The target is a transcriptional regulator from Enterobacteriaceae: MTLTQIHALLAVLEYGGFTEASKRLYMTQSAVSQAISALEDELGVDILIRERRKEIEITAAGSRIVRHLRAIQRDVNAVKEIAEQEKTNPTRTLRIGCFPSACACILPRCDSLF

The starting binder is a nanobody, numbered sequentially along its chain: QVQLVETGGGLVQAGGSLRLSCAASGNISSLLSMGWFRQAPGKQRELVAAILPRGIRVYADSVKGRFTISRDNTKGSVYLQMNSLKPEDTAVYYCAASYGDDLDYDVDYWGRGTQVTVSS

All structures and binding outcomes here are computational predictions, and none was measured in an experiment.

## Step 1: Three CDR2 positions

In the model, does L52->Q/R54->K/Y59->K tighten or loosen the complex? It loosens it, leaving no reliable pose. The binder's L52 only grazes target S63, but R54 forms a salt bridge with target E14, and Y59 lies against target I49 and E57. Lysine keeps the charge at 54 but probably cannot replace the ring at 59.

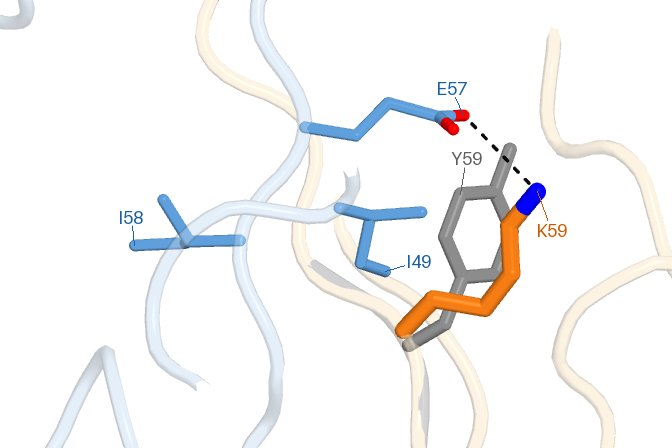
Y59->K beside target I49, E57 and I58, with the old side chain gray, the new one orange and the target blue. In every panel, a dashed line is a polar contact in that particular model; only those that persist from model to model count as bonds in the text.

## Step 2: Lysine and aspartate

Is R57->D/Y105->K predicted to make the binder stickier? No, far less sticky. Its R57 pairs with target E55, and Y105 in CDR3 rests on target R67. Both replacements would bring like charges together, a plausible reason the model cannot place this variant.

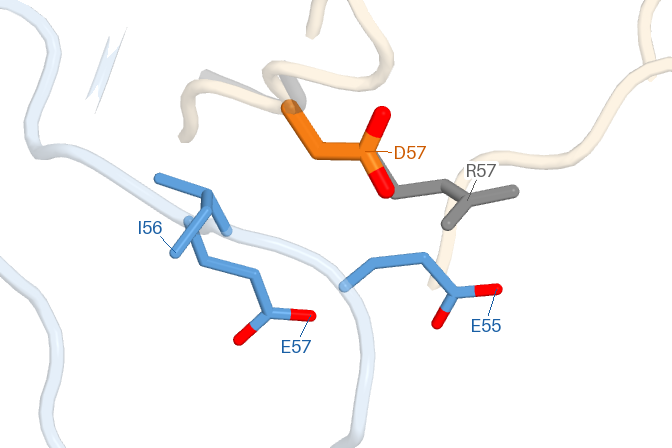
R57->D, overlaid on the earlier pose, near target E55, I56 and E57.

## Step 3: Along the CDR2 strand

Should I56->F/R57->M/Y59->H bind more tightly or loosely than the running best? Far more loosely, by prediction. Binder residues 57 and 59 make backbone hydrogen bonds to target I56, I58 and A60, pairing strand with strand. New side chains could retain those bonds in principle, yet the pose becomes uncertain, suggesting that side-chain fit matters too.

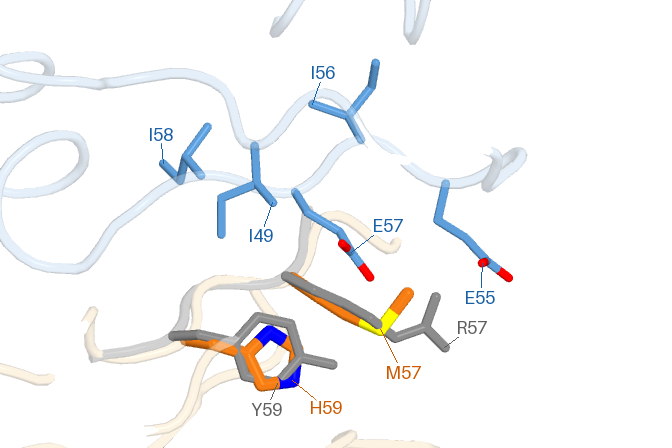
R57->M/Y59->H, overlaid on the earlier pose, with target I49 and E55 through I58.

## Step 4: Moving a tyrosine

What is the predicted effect of R57->Y/Y59->L on binding? Negative, and strongly so. No dependable pose emerges. Tyrosine cannot reproduce the binder's salt bridge to target E55, and leucine may cover target I49 and E57 less well than a flat ring.

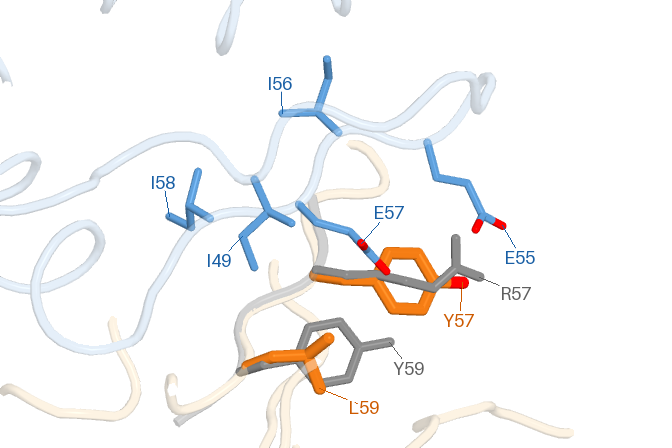
R57->Y/Y59->L with target I49 and E55 through I58.

## Step 5: Glycine and tryptophan

With R54->G/I56->W, would the modelled binder hold on more firmly? No, far less firmly, and its placement is unresolved. Glycine removes the side chain that reaches target E14. The binder's I56 nestles among target L13, I56 and I58, a hydrophobic patch where tryptophan may be too large.

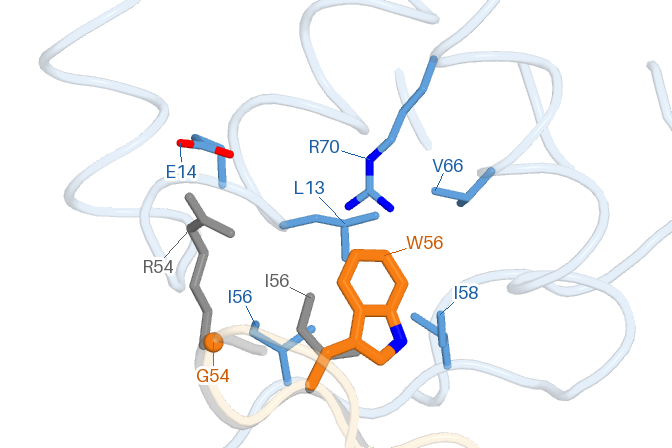
R54->G/I56->W, overlaid on the earlier pose, near target L13, E14, I56 and I58.

## Step 6: Three neighbours

Does I56->Q/R57->H/V58->Y tighten or loosen the computed complex? It loosens it greatly, with no trustworthy pose. The binder's V58 fits against target I58, A60 and S63, where tyrosine could be crowded. Glutamine also brings polarity to the hydrophobic patch, and histidine is unlikely to match arginine's pairing with target E55.

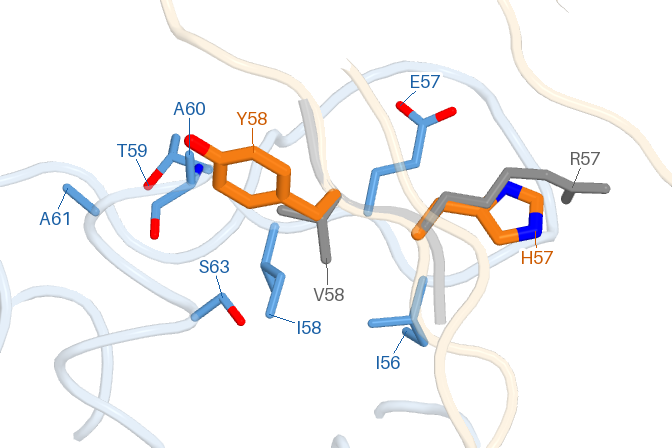
R57->H/V58->Y, overlaid on the earlier pose, along target I56 through A61 and S63.

## Step 7: Smaller and more polar

Does the model find L52->Q/V58->A/D101->S stickier? No, much less sticky, and it cannot settle on a pose. The binder's L52 and D101 merely brush target S63 and R70, respectively. Lost packing at V58 is therefore the natural suspect, though this combination cannot isolate it.

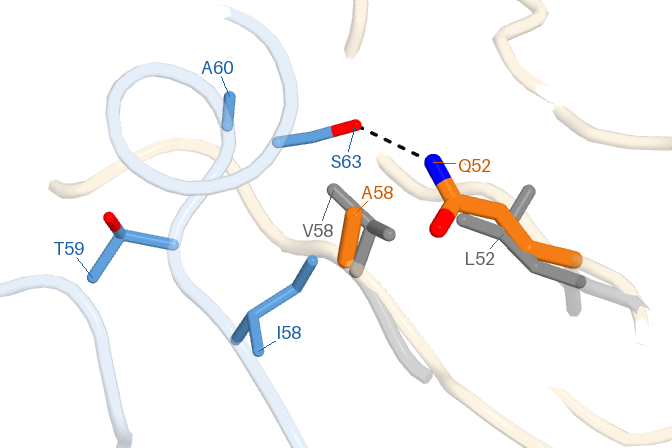
L52->Q/V58->A near target I58, T59, A60 and S63.

## Step 8: Two CDR3 aspartates

Is D102->L/D104->Y expected to bind more tightly or loosely than the running best? Much more loosely, without a credible pose. The binder's D102 and D104 form salt bridges with R67 and R64 on a target helix. Removing both charges probably leaves that basic surface poorly matched.

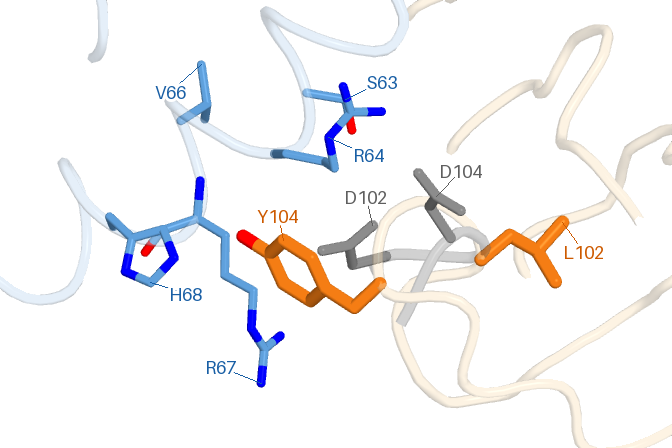
D102->L/D104->Y, overlaid on the earlier pose, near target R64 and R67.

## Step 9: Positions 55 and 103

What does G55->N/L103->I do to predicted binding? It improves it, and this becomes the running best. Binder residue 55 skims target E55 and I56 both before and after, while 103 makes no lasting contact in either form. These contacts do not explain the gain.

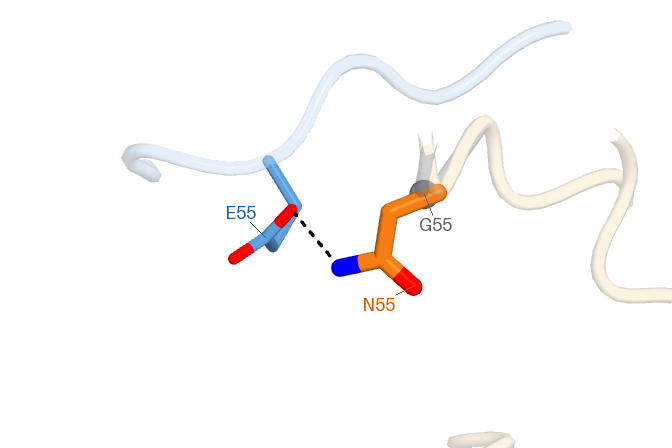
G55->N beside target E55.

## Step 10: Leucine and glutamate

Would D102->L/Y105->E give a firmer modelled grip? No, a weaker one. The binder's D102 and Y105 both touch target R67, whereas neither replacement keeps a steady contact. Binder D101 picks up a salt bridge to R67, and I103 settles against target R64 and R67, but this apparently fails to compensate.

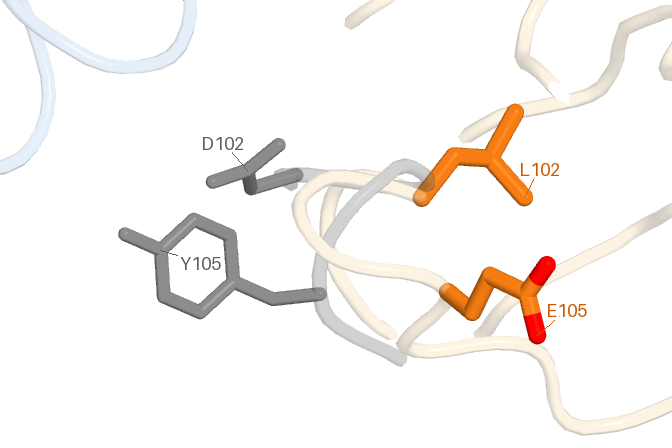
D102->L/Y105->E, with the old binder overlaid on the new pose and no target residue close enough to draw.

## Step 11: Asparagine and phenylalanine

In the model, does R57->N/Y105->F tighten or loosen the complex? It loosens it sharply, leaving the pose in doubt. In the running best, binder R57 lies along target E55 and E57, a reach asparagine probably lacks. Phenylalanine keeps the ring that meets target R67 but gives up a hydroxyl.

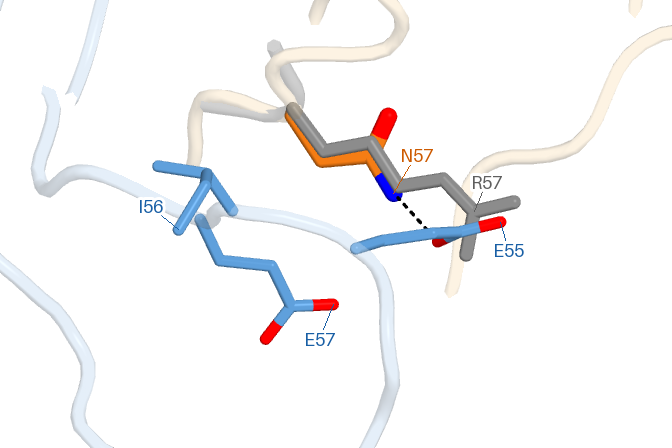
R57->N near target E55, I56 and E57.

## Step 12: Positions 55 and 102

Is N55->Y/D102->N predicted to be stickier? No, far less sticky, with no convincing placement. Asparagine keeps the size of binder D102 but loses the charge that pairs with target R67. Tyrosine adds bulk where the binder just skims target E55 and I56. Either could be responsible.

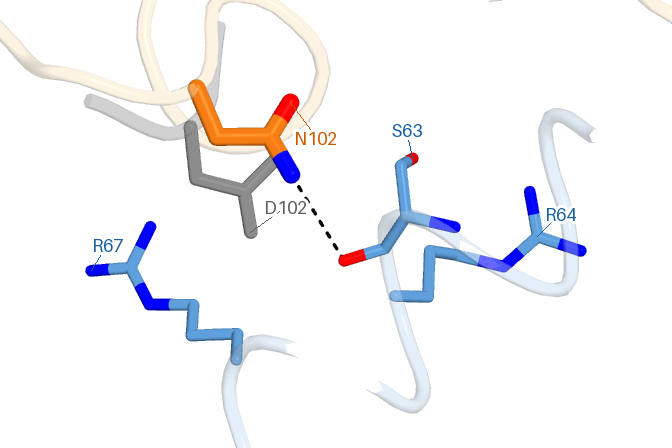
D102->N near target S63, R64 and R67.

## Step 13: Methionine and glutamine

Should I56->M/D104->Q bind more tightly or loosely than the running best? Far more loosely, says the model, which finds no secure pose. Methionine is hydrophobic but lacks the branched shape that binder I56 sets against target L13 and I58. Glutamine forfeits the salt bridge to target R64.

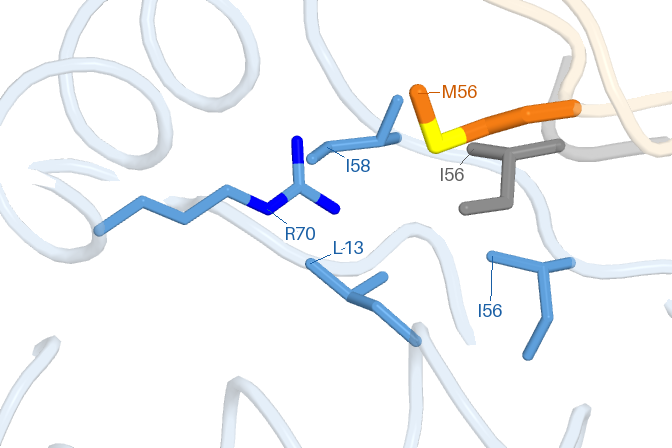
I56->M among target L13, I56, I58 and R70.

## Step 14: Positions 101 and 102

What is the computed effect of D101->E/D102->Y on binding? Positive, so both mutations are carried forward. The binder's longer E101 forms a salt bridge with target R70, which aspartate only brushed. Y102 gives up the bridge to target R67 but lies against V66, R67 and R70 and hydrogen-bonds to R70. Broader coverage of the helix plausibly outweighs that loss.

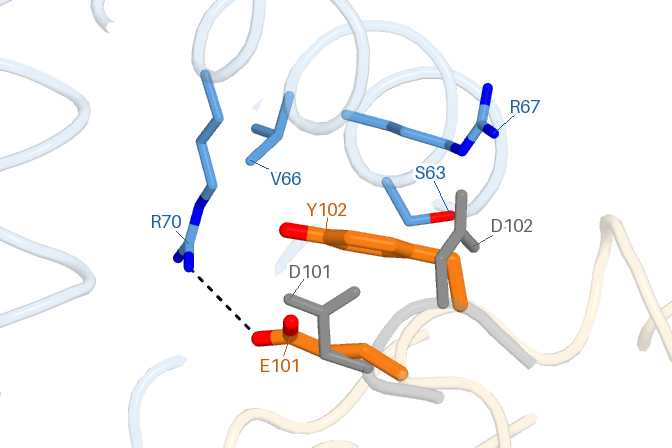
D101->E/D102->Y with target V66, R67 and R70.

## Step 15: Rearranging CDR3 charges

With G100->D/Y102->D/D106->N, would the modelled binder hold on more firmly? Yes, and it becomes the running best. Binder D100, where glycine had no stable contact, joins the restored D102 in forming salt bridges with target R67. N106, like the aspartate before it, makes no steady contact. The added pairing may offset the loss of the ring at 102 and of binder Y105's contacts with target R64 and H68.

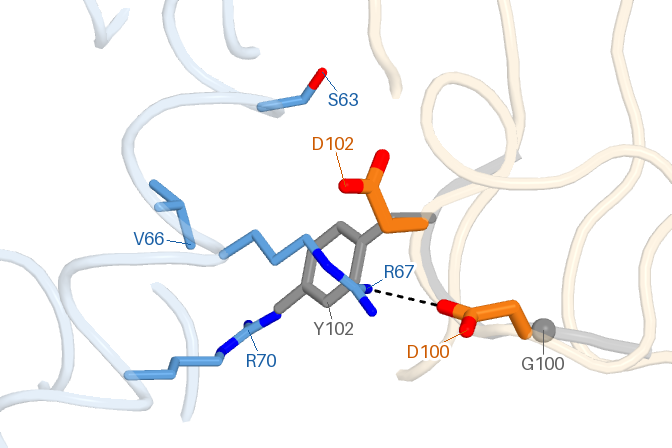
G100->D/Y102->D with target V66, R67 and R70.

## Step 16: Charges in both loops

Does I56->R/Y59->D/E101->I tighten or loosen the predicted complex? It loosens it severely, and the pose is indeterminate. Binder positions 56 and 59 would present charges to hydrophobic target residues L13, I58 and I49, while isoleucine at 101 cannot bridge to target R70. All three look like mismatches.

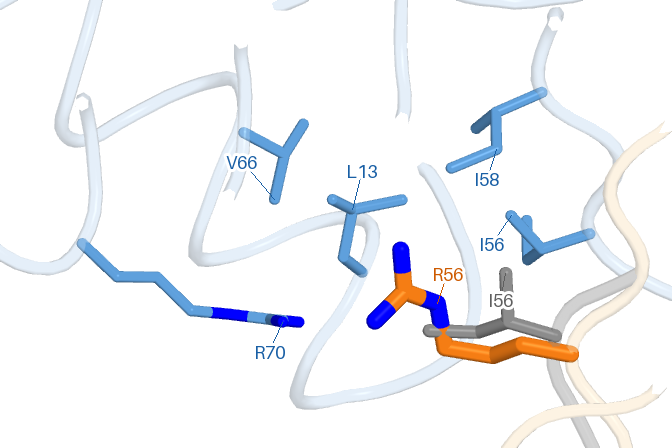
I56->R, overlaid on the earlier pose, near target L13, I56, I58 and R70.

## Step 17: Two glutamates and a leucine

Does the model make I56->E/D100->L/D102->E stickier? No, far less sticky, with no reliable pose. Glutamate at binder position 56 would face the hydrophobic target L13 and I58. Leucine removes one salt bridge to target R67, and lengthening residue 102 may disturb the other.

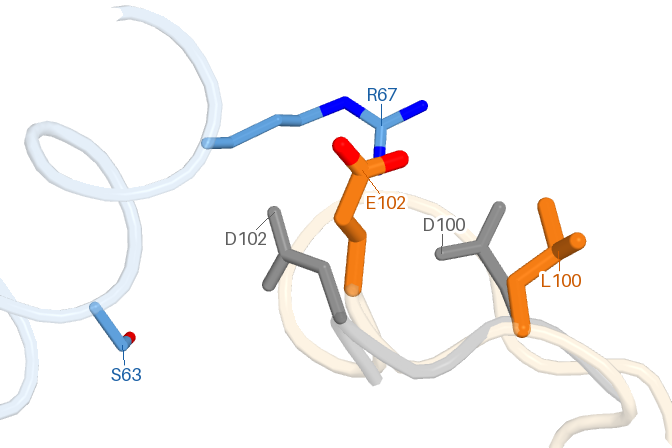
D100->L/D102->E, overlaid on the earlier pose, near target S63 and R67.

## Step 18: Serine and tyrosine

Is D100->S/D102->Y predicted to bind more tightly or loosely than the running best? More tightly, and it is kept. Both salt bridges to target R67 disappear, and binder S100 has no lasting contact. But Y102 rests on R67 and hydrogen-bonds to target R70, while binder Y105 regains its packing on target R64 and hydrogen-bonds to R64's backbone and to H68. The two tyrosines seem to work together here.

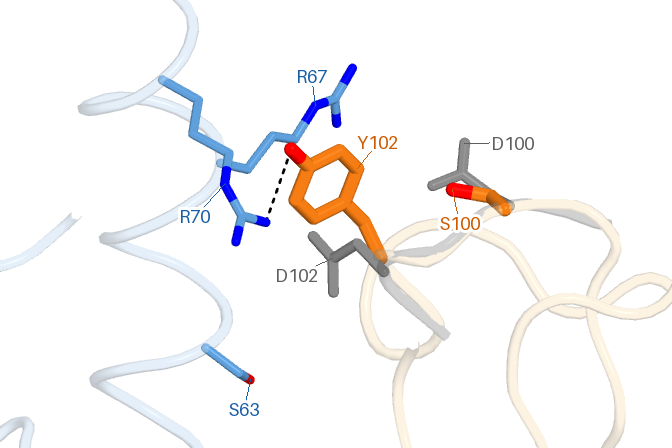
D100->S/D102->Y with target S63, R67 and R70.

## What the target wants

The best design overall comes from step 18 and carries G55->N/G100->S/D101->E/D102->Y/L103->I/D106->N. It is predicted to bind far better than the start, with a confidently modelled interface.

Its sequence is: QVQLVETGGGLVQAGGSLRLSCAASGNISSLLSMGWFRQAPGKQRELVAAILPRNIRVYADSVKGRFTISRDNTKGSVYLQMNSLKPEDTAVYYCAASYSEYIDYNVDYWGRGTQVTVSS

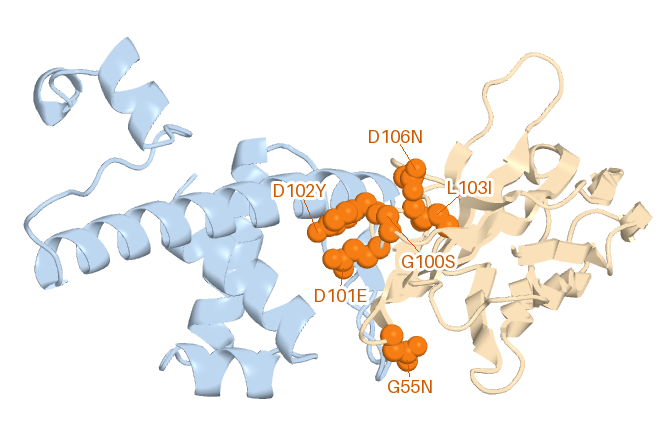
The whole final complex, with the target pale blue, the binder pale orange and the changed side chains as orange spheres.

The predictions favor keeping the binder's CDR2 strand paired with the target's. They favor branched hydrophobic residues at 56 and 58 against the patch around target I58, tyrosine at 59 over target I49, and arginines at 54 and 57 facing target E14 and E55. Every variant altering these positions fares worse, although each carries several mutations, so individual blame is uncertain.

In CDR3, they favor acids and tyrosines against the target's arginine-rich helix: E101 for R70, D104 for R64, Y102 for R67 and R70, and Y105 for R64, R67 and H68. Aspartate also serves at 102, so the preference there probably depends on the surrounding loop, and more salt bridges do not always mean tighter predicted binding.

The predictions argue against charge or bulk at the hydrophobic patch, like charges facing each other, and removing CDR3's acids without supplying new contacts.